# Side-chain replacements in a minibinder against UPF0102 protein B5E84_09530

The target is the bacterial UPF0102 protein B5E84_09530.

Target sequence: MNNRRKGSIREHLAAAYLAEQGLEILEYNYRTARGEIDLVAREGDTLVFVEVKYRKDSRMGFPQEAVTRSKQQTIRQTAAAYLAERTEGAGHPCRFDVVAVLGEEITWIRNAF

Starting binder sequence: SLFEEDLERLEKMGLSDKILEFLMSSLQADIEQLEYEKATGSEDYEDEEDDEYYEKAKVIYDAAEEILKRRAQ

Predicted starting complex, target first:
């Protein structure tokens, strides 16, 4: 049910990349009143909350500069809601990654914030 | 044309066949779901937004498929 939300093209691309790296893709575009998470994945027992950034031109800078402190806080709050809804608050390890499509390259930044 | 622009952009990314195939599979699922929702009058279908996404998804799907065909030659 939750996976029936469509992803954007760039989110599908990021998901394909992560799946090839061995992650299990759980959900696209998880939303609450507090915010949204572009991708939710799993690596082993760890839940991985992913922000996807896209730049057409590689000269636009490094993608992690685009995740502001405010956006990070929103993502953390939304991830807490995910944990409550999906795991009933069980203490799963989790982390926050960024996948950046920068020009012709995909960059995966583990533990980006 | 929009197709040729998307084809060139996607080709320059140098994506592996496996990534292209995963992308195509994901887009096909979206396309089929949207076609079903539109045909059945589903409340989940948002006319303008989903029509726009549907057309873009088909263009990208076709571009990925063309890249794979060219690599197979």
């Amino acid at each position: 049910m939750n996976n029936r939300r469509k992803g954007s093209i760039r989110e599908h691309l990021a998901a394909a990349y992560l799946a090839e790296q061995g992650l299990e893709i759980l959900e696209y575009n998880y939303r609450t009143a507090r915010g949204e998470i572009d991708l939710v994945a799993r690596e082993g027992d760890t839940l991985v909350f992913v922000e996807v950034k896209y730049r057409k031109d590689s000269r636009m800078g490094f993608p992690q500069e685009a995740v502001t402190r405010s956006k990070q806080q929103t993502i953390r709050q939304t991830a807490a809601a995910y944990l409550a809804e999906r795991t009933e608050g069980a203490g799963h390890p989790c982390r926050f990654d960024v996948v950046a499509v920068l020009g012709e390259e995909i960059t995966w930044i583990r533990n980006a914030f | 044309s929009l197709f040729e622009e998307d084809l060139e952009r996607l080709e320059k990314m140098g994506l592996s066949d496996k990534i292209l195939e995963f992308l195509m599979s994901s887009l096909q699922a979206d396309i089929e779901q949207l076609e079903y929702e539109k045909a059945t009058g589903s409340e989940d279908y948002e006319d303008e937004e989903d029509d726009e996404y549907y057309e873009k998804a088909k263009v990208i799907y076709d571009a990925a498929e063309e890249i794979l065909k060219r690599r197979a030659q």

All structures and binding outcomes described here are computed predictions, and none has been measured.

## 1. Ile19→Thr

The replacement Ile19→Thr, in the binder's second helix, has a positive predicted effect relative to the starting design. Isoleucine rests against target Tyr17 and Glu20, whereas threonine contacts Ala16 and Glu20 and hydrogen bonds to the latter. A small hydroxyl-bearing side chain plausibly suits this carboxylate better. Nearby, binder Phe22 reaches target Ile25, and binder Ser26 turns its contact with target His12 into a hydrogen bond. This mutant becomes the incumbent, on which further replacements are made.

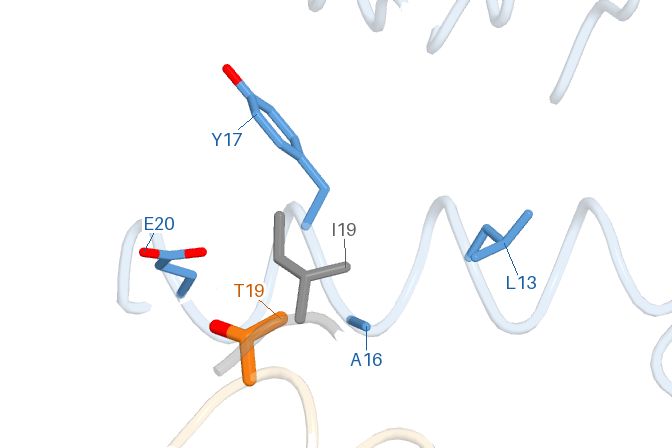
Ile19→Thr, with the old side chain in gray, the new one in orange, and target Leu13, Ala16, Tyr17 and Glu20 in blue. Throughout, dashed lines are the polar contacts of just the one model drawn; only those that persist from model to model count as bonds in the text.

## 2. Met13→Tyr

In the first helix, Met13→Tyr is predicted to be tolerated, without advantage. Tyrosine keeps methionine's contacts with target Leu13, Glu104 and Ile106, adds Glu105, and hydrogen bonds to the Gly103 backbone. Binder Leu23, however, loses touch with target Leu13, which may offset the gains. The incumbent keeps Met13.

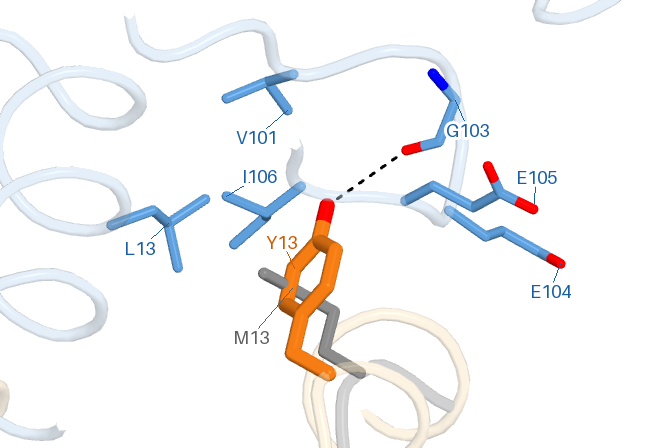
Met13→Tyr among target Leu13, Val101 and Gly103 to Ile106.

## 3. Ser16→Ala and Phe22→Ala

The mutant combining Ser16→Ala and Phe22→Ala is disfavored by the calculation and is set aside. In the incumbent, loop residue Ser16 hydrogen bonds to target Glu20, while Phe22, on the second helix, covers target Ala15, Ala16, Ala19 and Ile25. The mutant cannot be placed reliably on the target. Alanine offers neither a hydroxyl nor a broad nonpolar face, and either loss could be responsible.

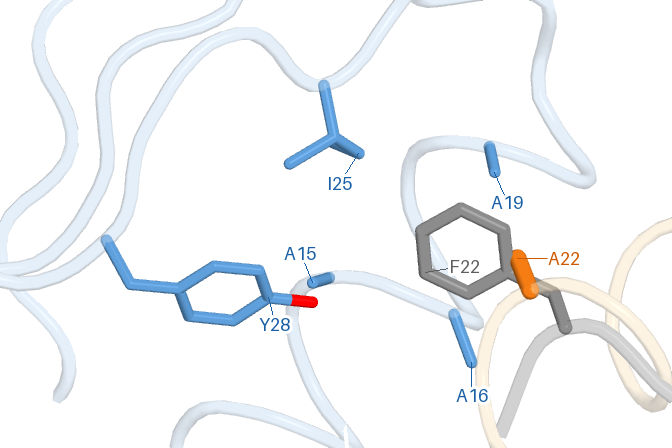
Phe22→Ala beside target Ala15, Ala16, Ala19, Ile25 and Tyr28.

## 4. Asp30→Leu

Asp30→Leu, in the second helix, comes out level with the incumbent in the prediction. Aspartate's hydrogen bond to target His12 gives way to a leucine contact with target Lys6. The bond thus appears dispensable, or else the new contact compensates for it. Leucine is not adopted.

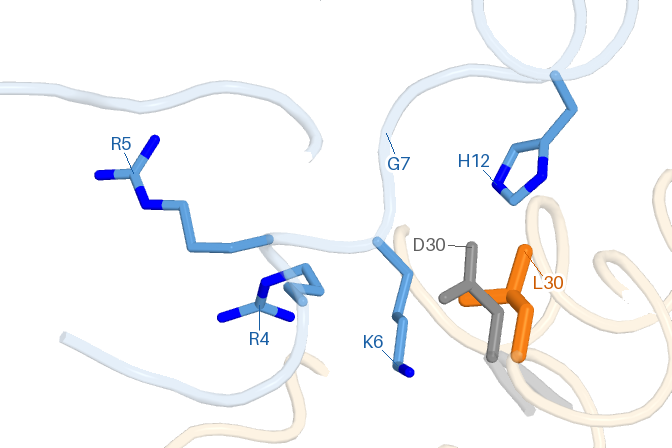
Asp30→Leu with target Arg4 to Gly7 and His12.

## 5. Lys56→Leu

For Lys56→Leu, in the third helix, the predicted effect is negative. Lysine only grazes target Ile9, and leucine makes fuller contact, a seemingly sensible nonpolar pairing. Other contacts shift, however: binder Met13 loses target Glu104 and binder Leu23 loses target Leu13, although binder Lys12 and Leu15 gain interactions. The losses may outweigh the gains, and Lys56 stays.

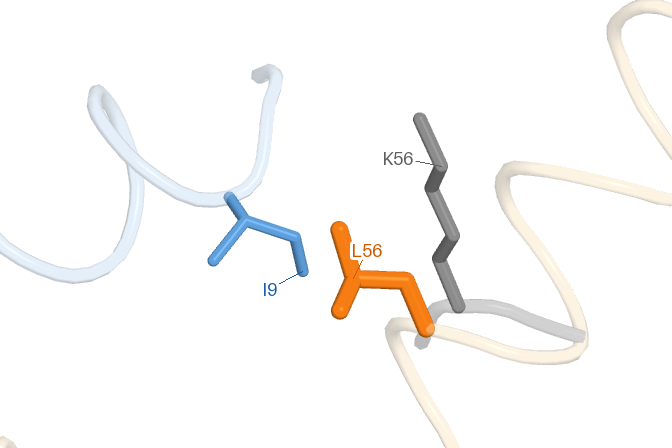
Lys56→Leu next to target Ile9.

## 6. Glu37→Trp

Glu37→Trp, late in the second helix, is computed to be neutral. Glutamate hydrogen bonds to target Asn2, whereas tryptophan lies against target Arg4. Aromatic rings often pair well with arginine, but here the exchange seems an even one, and the incumbent stands.

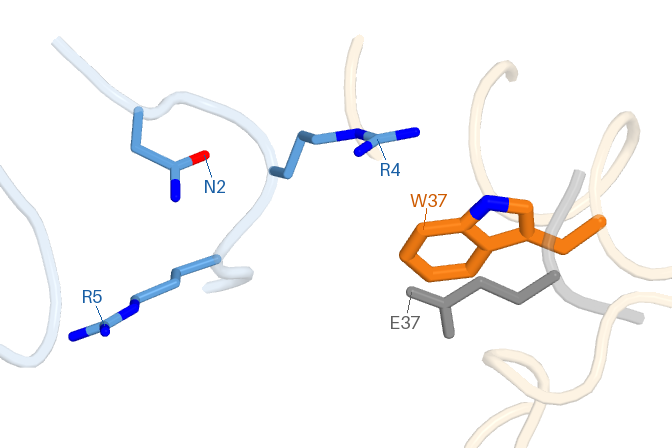
Glu37→Trp near target Asn2, Arg4 and Arg5.

## 7. Ser26→Val

With Ser26→Val, in the middle of the second helix, the mutant comes out behind in the prediction. Valine still touches target His12 but cannot reproduce serine's hydrogen bond to it. A small polar group probably fits this side of the histidine better than a branched hydrocarbon. Ser26 is retained.

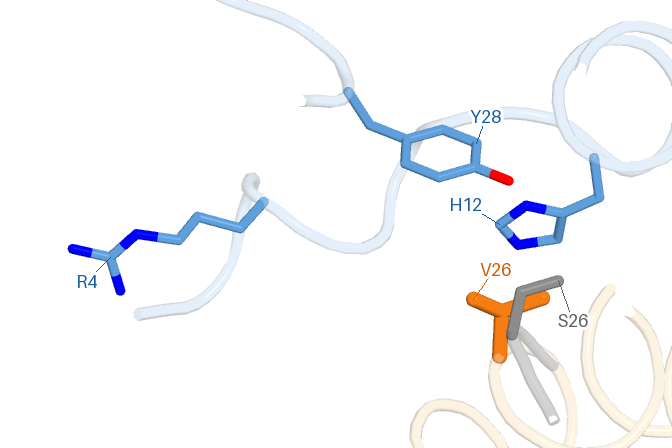
Ser26→Val with target Arg4, His12 and Tyr28.

## 8. Asp30→Ser and Glu32→Lys

Together, the second-helix replacements Asp30→Ser and Glu32→Lys have no appreciable predicted effect. Serine hydrogen bonds to the backbone of target Lys6 in place of aspartate's bond to His12, perhaps an equivalent exchange. Position 32 makes no persistent target contact with either charge. Neither replacement is carried forward.

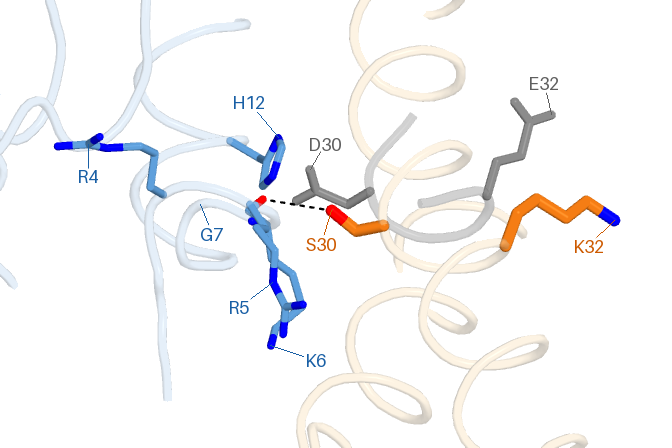
Asp30→Ser and Glu32→Lys, shown with target Arg4 to Gly7 and His12.

## 9. Leu23→Ile

Leu23→Ile, in the second helix, is predicted to be severely damaging. Leucine sits against target His12 and Leu13, while the isoleucine mutant yields no dependable bound arrangement. The two side chains are isomers, so shape is the likely issue: branching next to the backbone may crowd the interface or suit the helix less well. The incumbent keeps Leu23.

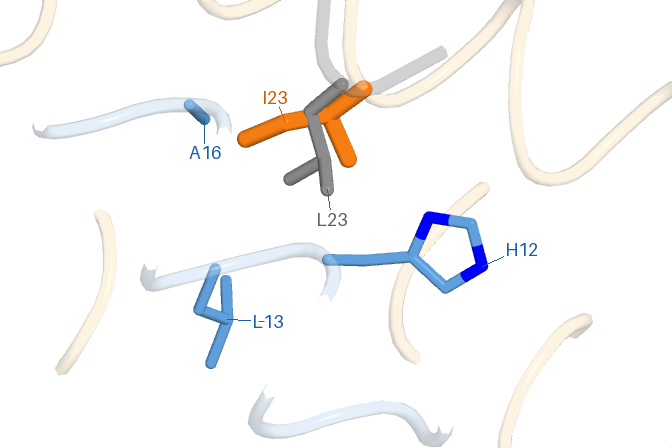
Leu23→Ile beside target His12, Leu13 and Ala16.

## 10. Asp50→Asn

The calculation neither favors nor disfavors Asp50→Asn, in the third helix. Aspartate forms a salt bridge with target Lys6, and the uncharged amide has no lasting target contact. This ion pair seems to contribute little here, as is common where water competes for charges. The incumbent is unchanged.

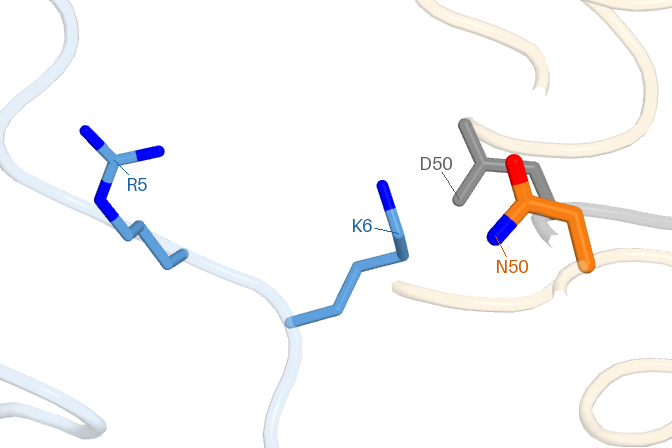
Asp50→Asn near target Arg5 and Lys6.

## 11. Glu37→Asp

Glu37→Asp is predicted to be tolerated but brings no gain. The shorter acid loses the hydrogen bond to target Asn2 and finds no stable substitute. As with tryptophan at this position, the result suggests that the bond matters little. Glu37 remains.

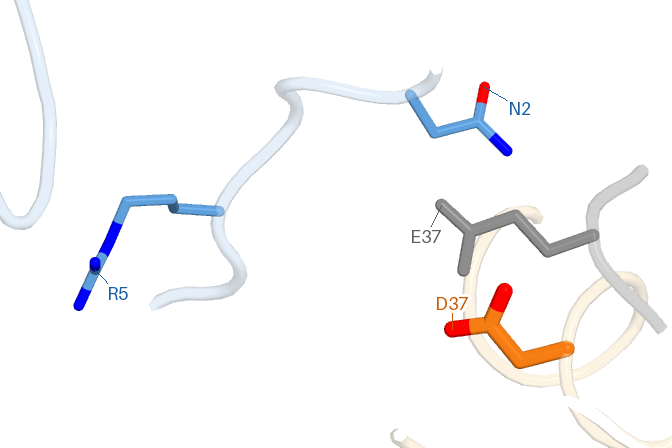
Glu37→Asp with target Asn2 and Arg5.

## 12. Ile60→Val

Ile60→Val, in the third helix, is computed to be favorable. Both side chains contact target Ile9, so the contacts do not explain the difference; being one carbon smaller may simply let valine fit more comfortably. The new incumbent carries Thr19 and Val60.

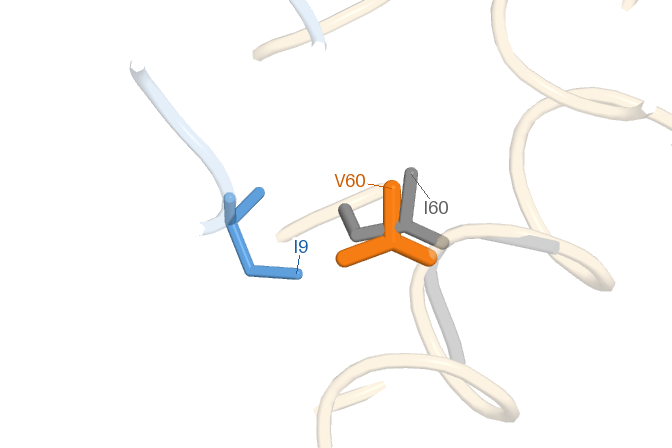
Ile60→Val next to target Ile9.

## 13. Asp30→Ser and Gln33→Glu

Pairing Asp30→Ser with Gln33→Glu on the second helix has a negative predicted effect. Position 30 trades its hydrogen bond to target His12 for contact with Lys6, and the glancing contact of position 33 moves from target Arg4 to Lys6. Because Ser30 is tolerated alongside Lys32, suspicion falls on Glu33 or the combination, although neither replacement is tested alone. Both are dropped.

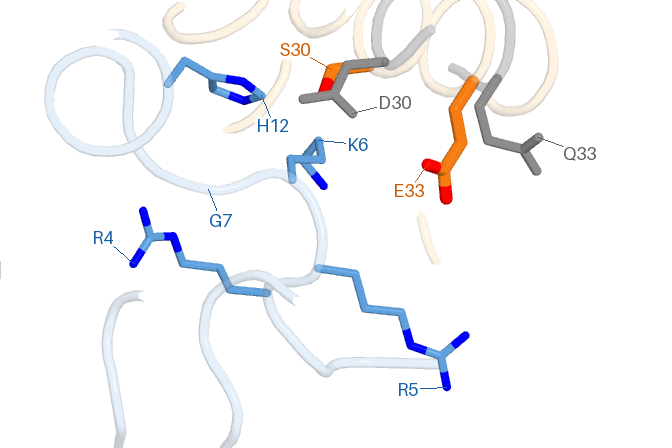
Asp30→Ser and Gln33→Glu with target Arg4 to Gly7 and His12.

## 14. Asp30→Val and Tyr53→Leu

The mutant carrying Asp30→Val and Tyr53→Leu comes out far ahead in the prediction. Tyr53, on the third helix, lies along target Lys6 to Ile9 and hydrogen bonds to the Gly7 backbone and His12; leucine touches only Lys6 and Ile9. Valine meets target His12 through nonpolar contact in place of aspartate's hydrogen bond, and binder Glu37 gains a salt bridge with target Lys6.

Polar groups must shed water to enter an interface, so a compact nonpolar patch may be worth more than the hydrogen bonds it displaces. The gain belongs to the pair, and both replacements join the incumbent.

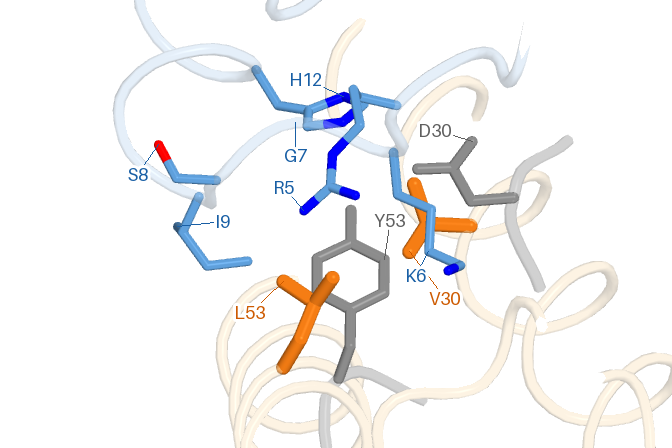
Asp30→Val and Tyr53→Leu with target Arg5 to Ile9 and His12.

## 15. Val30→Asp

The reversion Val30→Asp, with Leu53 left in place, is strongly disfavored by the calculation. Where valine simply rests on target His12, aspartate hydrogen bonds to it and to the Gly7 backbone, and also touches Lys6. These bonds presumably fail to repay the cost of confining a charge near Leu53. Val30 therefore matters in this setting and is kept. Since leucine at position 30 is neutral alongside Tyr53, the benefit may depend on valine's shape, its neighbor, or both.

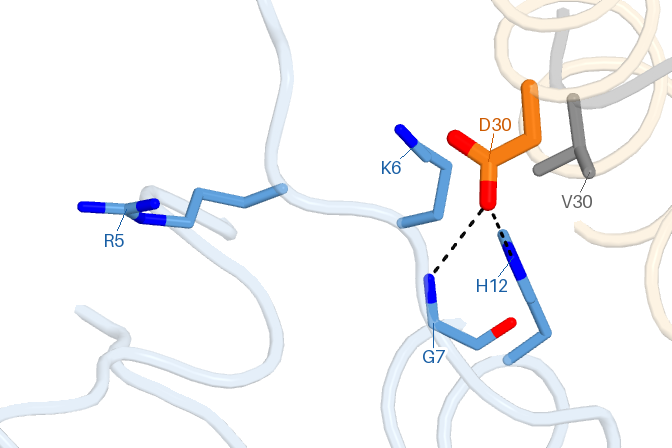
Val30→Asp beside target Arg5, Lys6, Gly7 and His12.

## 16. Ser16→Tyr and Leu53→Glu

Ser16→Tyr together with Leu53→Glu is computed to be highly unfavorable. Tyrosine lies against target Glu20 and maintains a hydrogen bond to it through its own backbone. Glutamate only brushes target Gly7, Ser8 and Ile9, and target Lys6 loses its interactions with binder positions 34, 37, 50 and 53. A charge in the nonpolar patch is the likelier cause, though Tyr16 may contribute. Neither is adopted.

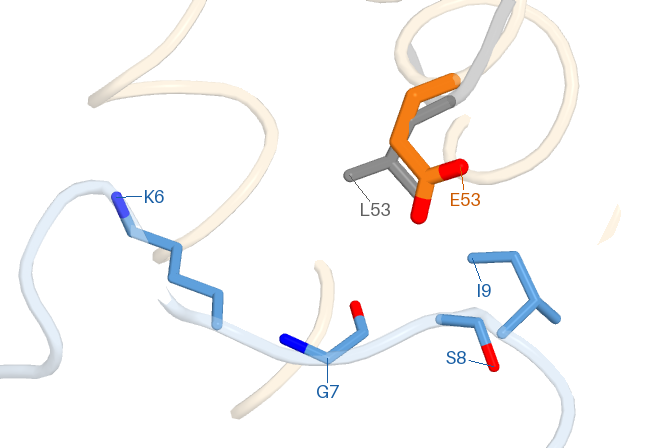
Leu53→Glu with target Lys6, Gly7, Ser8 and Ile9.

## 17. Asp6→Tyr

Asp6→Tyr, in the first helix, leaves the prediction essentially unchanged. Aspartate has no consistent partner, whereas tyrosine reaches target Ile9. Around target Glu104, binder Lys12 gains a salt bridge, but binder Glu8 brings a like charge close, and binder Met13, Phe22 and Leu23 each lose some target contact. These changes appear to cancel, and Asp6 stays.

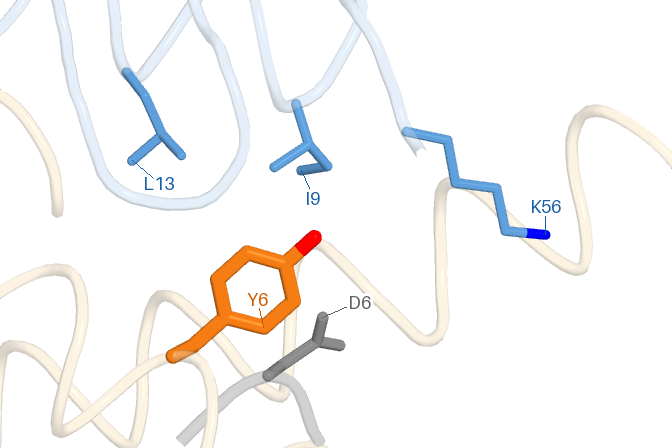
Asp6→Tyr near target Ile9, Leu13 and Lys56.

## The final design and the target's preferences

The best design is mutant 14, which carries Ile19→Thr, Asp30→Val, Tyr53→Leu and Ile60→Val. It comes out far ahead of the starting design in the prediction, with a confidently modelled interface.

Final binder sequence: SLFEEDLERLEKMGLSDKTLEFLMSSLQAVIEQLEYEKATGSEDYEDEEDDELYEKAKVVYDAAEEILKRRAQ

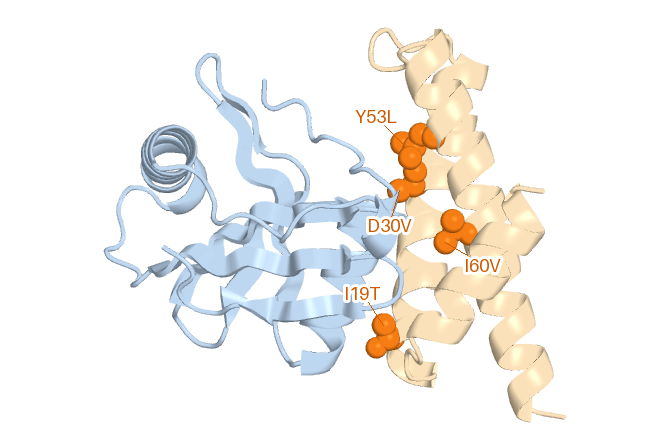
The whole final complex, with the target in pale blue, the binder in pale orange, and side chains that differ from the start as orange spheres.

The predictions favor a binder that covers the target from Lys6 to Glu20 with well-fitted nonpolar side chains. Binder Val30 meets target His12, binder Leu53 spans target Lys6 and Ile9, and valine is preferred to isoleucine at position 60, also against Ile9. Position 23 calls for leucine against target His12 and Leu13. Binder Phe22 covers the target's alanine-rich patch and Ile25, although its contribution is not isolated. Small hydroxyl-bearing residues supply the favored polar contacts: Thr19, accompanied by Ser16, to target Glu20, and Ser26 to target His12.

The calculations argue against isoleucine at binder position 23, valine at 26, leucine at 56, paired alanines at 16 and 22, and Ser30 combined with Glu33. They also disfavor an acid at 30 alongside Leu53, and probably one at 53 itself. Positions 6, 13, 37 and 50 accept the replacements tried without benefit. Overall, the predictions reward appropriate shape and polarity around target Ile9, His12 and Glu20 more than the mere addition of contacts.